# Side-chain choices in a minibinder against a transposase-like protein

The binder covered a largely hydrophobic helical surface, bordered by charged residues and a neighbouring loop and strand, on a transposase IS4-like domain-containing protein from Methanomicrobia. All structures and outcomes here were computed, not measured.

Target sequence: MKGLKIEQGMIQDATFVYAEPGHCKKDTPRGDQAKTRRDKDGKIMSKNGKMHYGYKLHTIMDTTHDLIRRIETTTANVHDSQVDLSEKGEVVYRDRGYQGAKCKGYSATMKRGARGHPIGIRDKLRNLRISRKRSKGERPYAVIKNVFHAGLVKVTTLQRVRVKNMLAAFCYNIYQVKTIQNRV

Starting binder, 68 residues: MKMEVNPEAMEGKSKLTKRARESPEEGGVYILDYEDPNDPDNPIMRVEVDSKEDLEEIKALGERVLNQ

In silico complex, binder last:
């Protein structure tokens, strides 16, 4: 039995958290200069041709109990790869968007091919294994958005969004603890 | 605000309760522990918040989830 090293499996991913930009004209001040109660700090990004105004909730979730262990909040324009939620001794499963990202733990990041240079069969099989490990990573976001209705924030600053995202992650964890306890 | 999770503390536990306290440290943070009352030194989850308003919000949300 090879129980000399215990490595915690983790899933890192992120989800968008929308903010209401309101009907501000382009030349209307935003951030600290705004005279409105609408969001001051949100940013825009494009994914698959769809525009997203607001923030991201970055999470790292353990694969043993499906509990969110750490979070980070950024504006939506921060690339997922800029955020490392891992710790030493963790195996961290990440999608292709994290290729080249820093990882304090052991990176299990899916590989992407280059134009004209597709990945080989070993890397395809590795990607499949990582994808299977990551398949349950959507559950926290589904609960946060559908049960706690936290996919849209009405607060006006990045600092307040950080608080709301922590509250959402906390509610998910209580929900998950109850789920685990009810299985017994 | 910070959240610490200790999933090993769930073993053998049948009840989750909450305990709130103000930090004795200078600058004051509020701590909310979710724990088995029979093992209060090993909370399953600990949340640190920076204001009483946030503490009351997180307590109310947690109570709603625990009672559903």
């Amino acid at each position: 039995m090879k129980g000399l090293k215990i490595e915690q499996g983790m899933i890192q991913d992120a989800t968008f958290v929308y903010a209401e930009p309101g009907h501000c004209k382009k030349d209307t001040p935003r951030g600290d200069q705004a005279k409105t109660r609408r969001d001051k700090d949100g940013k825009i990004m494009s994914k698959n041709g769809k525009m997203h105004y607001g923030y991201k909730l970055h999470t790292i979730m353990d694969t043993t109990h499906d509990l969110i262990r750490r979070i980070e909040t950024t504006t939506a324009n921060v690339h997922d790869s800029q955020v490392d939620l891992s710790e030493k001794g963790e195996v961290v499963y990440r999608d292709r968007g994290y290729q080249g990202a820093k990882c304090k733990g052991y990176s299990a990041t899916m590989k992407r091919g280059a134009r004209g240079h597709p990945i080989g069969i070993r890397d395809k099989l590795r990607n499949l294994r990582i994808s299977r490990k990551r398949s349950k990573g959507e559950r926290p976001y589904a609960v946060i958005k559908n049960v706690f209705h936290a996919g849209l924030v009405k607060v006006t600053t990045l600092q307040r969004v950080r608080v709301k995202n922590m509250l959402a992650a906390f509610c998910y964890n209580i929900y998950q603890v109850k789920t685990i306890q009810n299985r017994v | 605000m910070k959240m610490e999770v200790n999933p090993e503390a769930m073993e053998g536990k049948s009840k989750l309760t909450k305990r709130a306290r103000e930090s004795p440290e200078e600058g004051g943070v509020y701590i909310l522990d979710y724990e088995d009352p029979n093992d209060p030194d090993n909370p399953i989850m600990r949340v640190e918040v920076d204001s009483k308003e946030d503490l009351e919000e997180i307590k109310a949300l947690g109570e709603r989830v625990l009672n559903q």

The binder laid its strands and a helix across target M166, L167, F170 and I174. Each step mutated the running best, initially this starting design, and was compared with it.

## Step 1: K2->R

Binder K2, in the first strand, grazed target M166. The mutation K2->R tended to leave predicted binding alone and was not kept. Arginine made the same glancing contact and preserved the charge.

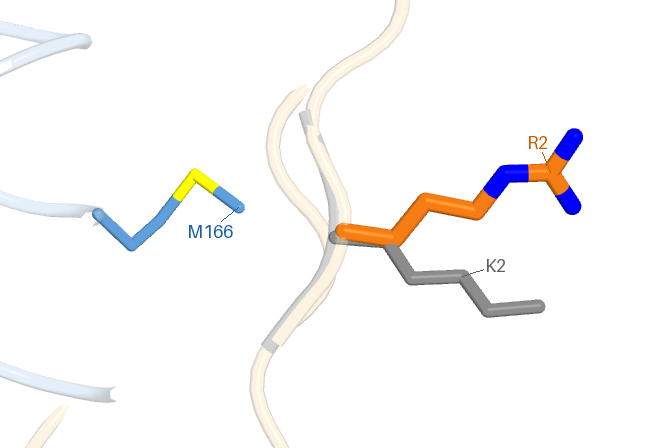
K2->R beside target M166, with the old side chain gray, the new one orange and target residues blue. Dashes in these pictures mark polar contacts in a single prediction; a bond that most other predictions lack is treated as absent in the text.

## Step 2: M1->I

Binder M1 rested against target V163, M166 and L167. In the M1->I variant, the modelled interaction was preserved, and the running best stayed. The shorter isoleucine no longer reached L167, suggesting that this contact was dispensable.

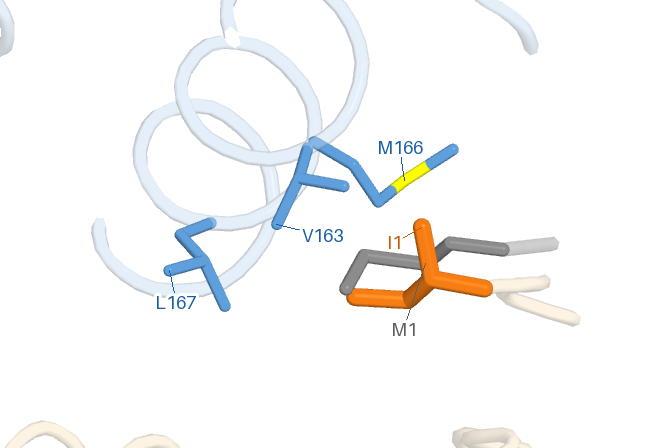
M1->I with target V163, M166 and L167.

## Step 3: P7->Y/L32->V/N67->E

Binder loop residue P7 lay against target H65 and R69, strand residue L32 met target F170, and helix residue N67 brushed target K178. Together the mutations probably impaired binding, by prediction, and were dropped. No reliable complex emerged, though a looser loop or reduced cover of F170 could have contributed.

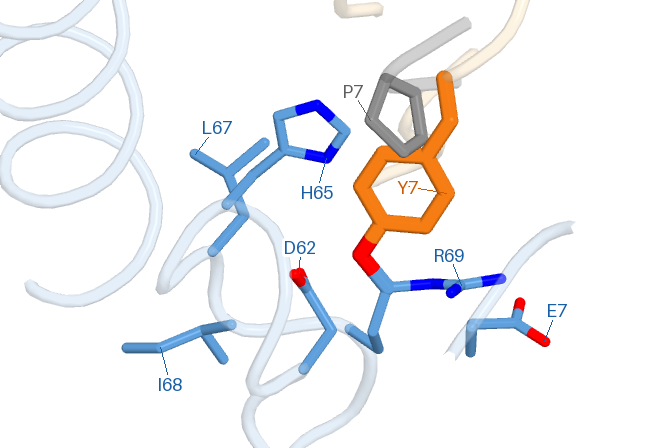
P7->Y near target H65, L67 and R69.

## Step 4: Y34->F/I44->Y/L66->K

In the binder's strands, Y34 contacted target F170 and I174, while I44 skimmed target V177 and Q181. Binder helix residue L66 touched target I174 and K178, with a backbone hydrogen bond to the latter. The predicted consequence for binding was a loss, and the set was discarded. Its placement was uncertain, but the new lysine may have repelled K178.

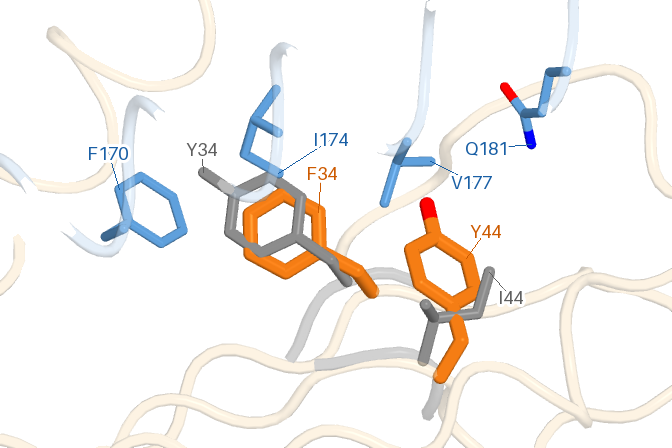
Y34->F/I44->Y with target F170, I174, V177 and Q181.

## Step 5: M45->W

Binder M45, in the fourth strand, nestled against target F170, N173 and I174. Computationally, the variant bound far less favorably than the running best, so methionine stayed. No dependable pose was found; the rigid indole was plausibly too bulky for a site that accommodated a flexible chain.

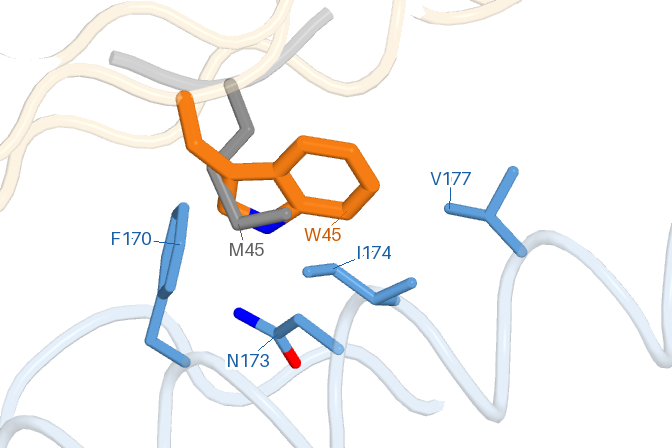
M45->W among target F170, N173, I174 and V177.

## Step 6: V5->W/I58->V

Binder V5, in the first strand, touched target L67 and R69, and helix residue I58 met target L167 and F170. The variant was expected to bind more weakly and was set aside. Without a trustworthy structure, crowding at binder position 5 could not be separated from lost packing at 58.

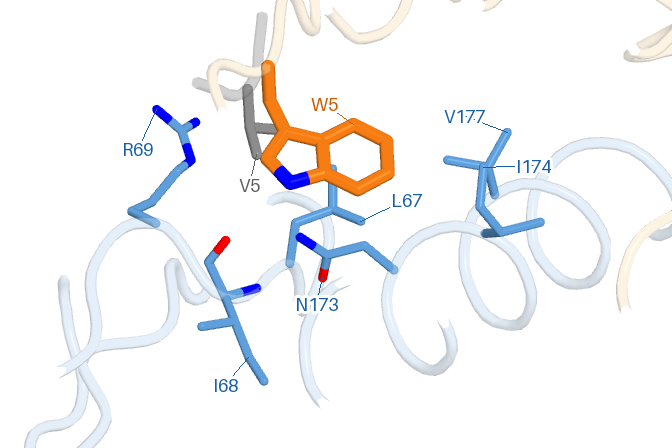
V5->W near target L67, I68 and R69.

## Step 7: M45->S

This mutation shortened binder M45, the side chain facing target F170, N173 and I174. M45->S tended to worsen predicted binding and was not kept. The geometry was unresolved, but serine presumably offered too little nonpolar surface. Its penalty was smaller than tryptophan's.

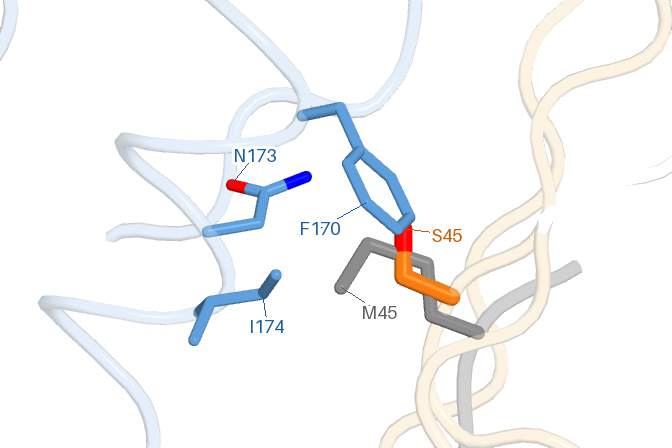
M45->S with target F170, N173 and I174.

## Step 8: M45->H/V65->F

Binder M45 was changed along with helix residue V65, which sat against target F148, I174 and Y175 and made a backbone hydrogen bond to target K178. In this variant, the modelled interaction was greatly weakened, and both mutations were dropped. No clear pose emerged. Either ring might have fitted poorly, and histidine also added polarity.

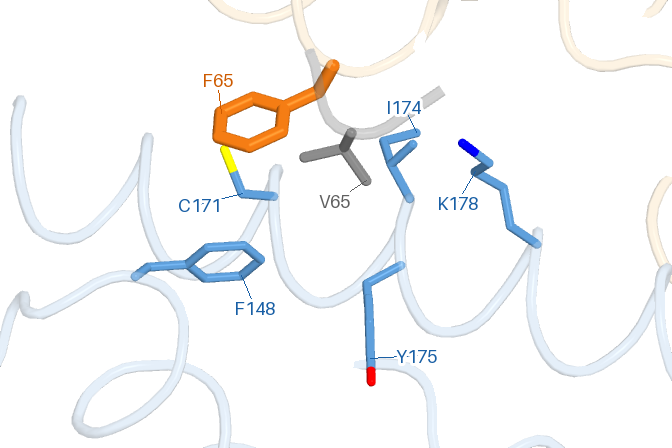
V65->F among target F148, C171, I174, Y175 and K178.

## Step 9: L61->Q

Binder L61, on the helix, contacted target L167 and C171. L61->Q probably improved binding, according to the prediction, and gave the new running best. Glutamine retained only the L167 contact, so the contacts did not explain the gain.

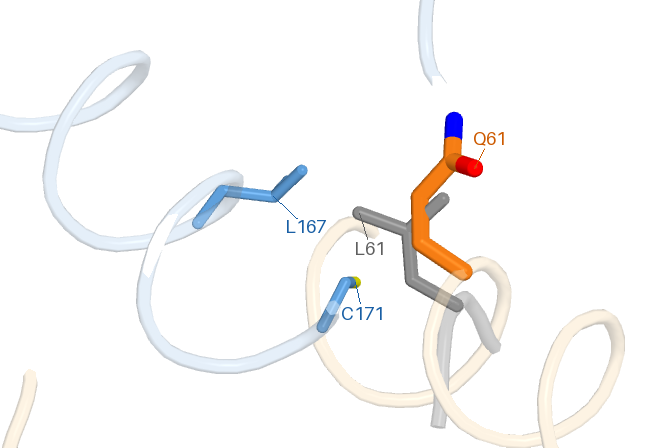
L61->Q beside target L167 and C171.

## Step 10: V5->E/L16->Y

Binder V5 lay against target L67 and R69, while loop residue L16 touched target V177 and made a backbone hydrogen bond to target Q181. The computed effect on binding was a large loss, and the pair was discarded. The variant could not be placed reliably. Partly burying glutamate may have been costly despite the nearby R69, though tyrosine could also have been responsible.

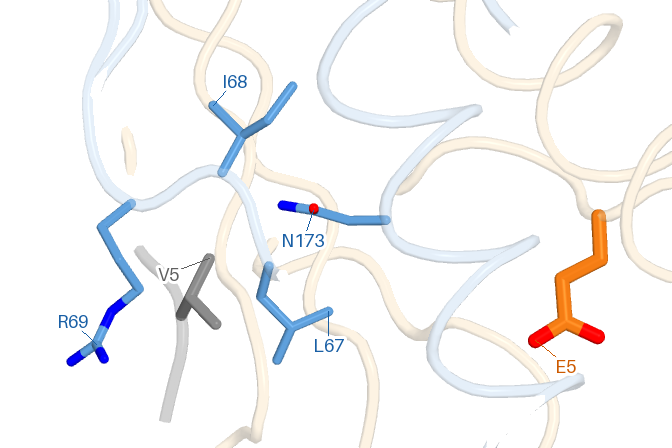
V5->E laid onto the earlier design's pose, near target L67, I68 and R69.

## Step 11: V5->E/M45->Q

Binder V5 faced target L67 and R69, and binder M45 now reached target V177 as well as F170, N173 and I174. Computationally, the double mutant bound far less favorably and was not kept. It had no convincing pose, perhaps because two hydrophobic contact points had become polar at once.

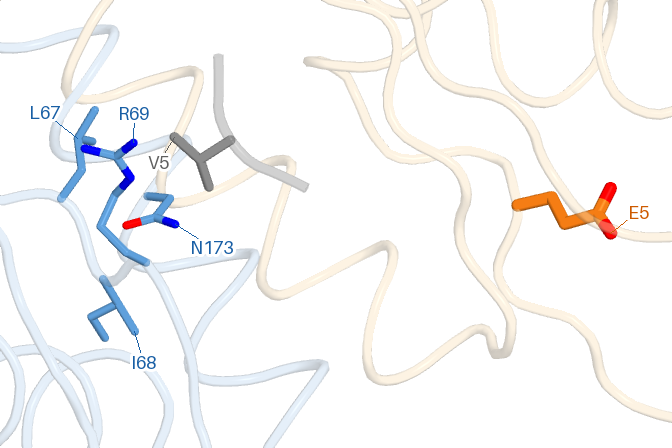
V5->E overlaid on the earlier design's pose, with target L67, I68, R69 and N173.

## Step 12: K15->M/Y34->M/I58->P

Binder loop residue K15 grazed target Q181, while binder Y34 and I58 both met target F170, also touching I174 and L167 respectively. Much weaker binding was expected for this variant, so the running best stood. Its arrangement was uncertain, but proline, lacking a backbone amide hydrogen, could have disrupted the binder's helix.

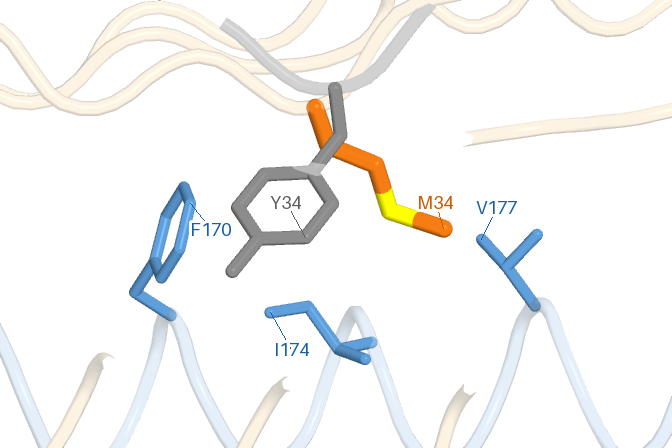
Y34->M with target F170, I174 and V177.

## Step 13: M3->L/G27->P

Binder M3, in the first strand, contacted target I68, M166 and F170, whereas loop residue G27 had no persistent target contact. The pair greatly improved predicted binding and was carried forward.

Leucine kept I68 and M166 but left F170, and proline stayed off the interface. Elsewhere, binder K18 reached target F170, binder M1 reached target R162, and binder K13 gained a backbone hydrogen bond to target Q181, while binder L16, Y34 and Q68 gave up contacts. Proline may have stiffened its loop, or leucine may have let the sheet settle differently; neither was tested alone.

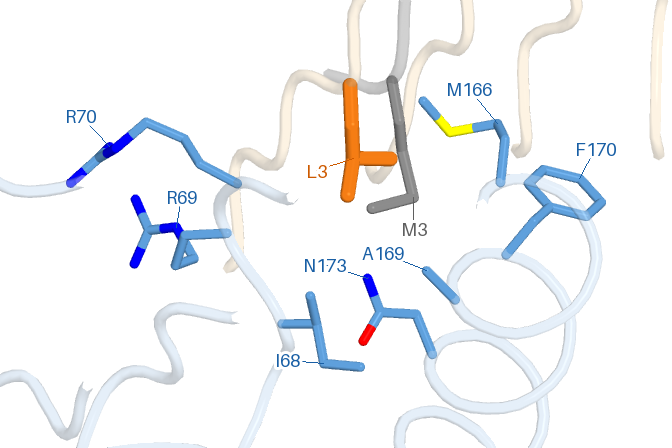
M3->L among target I68, M166, A169 and F170.

## Step 14: V5->S/K13->H

Binder V5 touched target L67 and R69, with a backbone hydrogen bond to R69, and binder loop residue K13 had its bond to target Q181. In this variant, the modelled interaction was sharply weakened, and neither mutation was kept. Serine hydrogen-bonded to the backbone of target I68 but lost valine's contacts, and histidine made no lasting contact. The new bond apparently could not offset these losses and reduced packing on target V177.

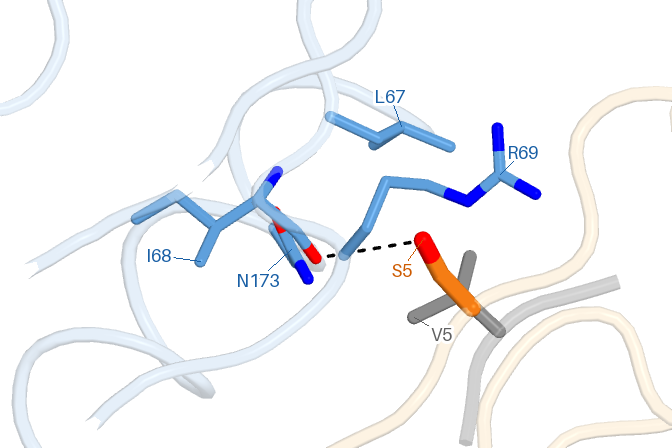
V5->S near target L67, I68 and R69.

## Step 15: M1->R/L3->F/K18->L

In the binder's strands, M1 contacted target R162, V163 and M166, L3 met target I68 and M166, and K18 lay on target F170. By prediction, the combination probably improved binding, and it became the running best.

Arginine only brushed M166, but phenylalanine spanned target I68, R69, A169 and F170, and leucine covered target F170 and I174. Binder V49 and Q61 also picked up target M166 and C171 respectively. Fuller hydrophobic cover around F170 was a plausible reason, although no single mutation could be credited.

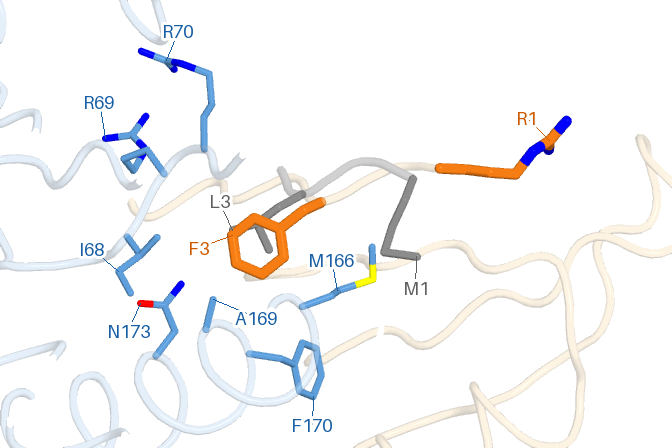
M1->R/L3->F with target I68, R69, M166, A169 and F170.

## Step 16: R1->N/M45->R/I58->N

Binder R1 skimmed target M166, binder M45 met target F170 and N173, and binder I58 sat on target M166, L167 and F170. The predicted consequence was a large loss of binding, and the set was dropped. No reliable complex was obtained; charge and polarity beside F170 were likely liabilities.

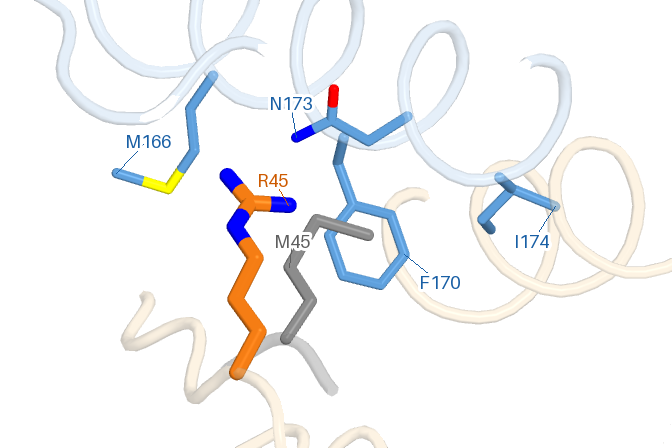
M45->R laid onto the earlier design's pose, near target M166, F170, N173 and I174.

## What the target wants from a binder

The overall best came from step 15 and carried M1->R/M3->F/K18->L/G27->P/L61->Q relative to the start. It was predicted to bind far better than the starting design, with a confidently modelled interface.

Final sequence: RKFEVNPEAMEGKSKLTLRARESPEEPGVYILDYEDPNDPDNPIMRVEVDSKEDLEEIKAQGERVLNQ

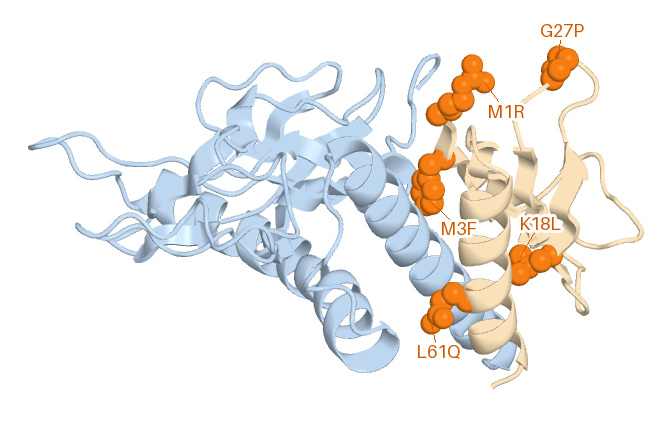
The final complex, with the target pale blue, the binder pale orange and side chains that differ from the start as orange spheres.

The predictions favored hydrophobic cover around target F170, supplied by binder F3, L18, L32, M45, V47 and I58, with binder Y34, V65 and L66 extending it over target I174. At the edges, acidic binder D54 and E57 paired with target R160, E57 also paired with target K164, and backbone hydrogen bonds held target K178 and Q181.

Within the binder, single mutations favored flexible methionine over tryptophan or serine at position 45 and glutamine over leucine at 61, while positions 1 and 2 tolerated conservative changes. Support for F3, L18, P27 and a compact, nonpolar valine at 5 came only from combinations. The predictions argued against much larger or smaller side chains at 45 and, less certainly, against bulk or polarity at 5, charge at 45, and proline or a polar residue at 58.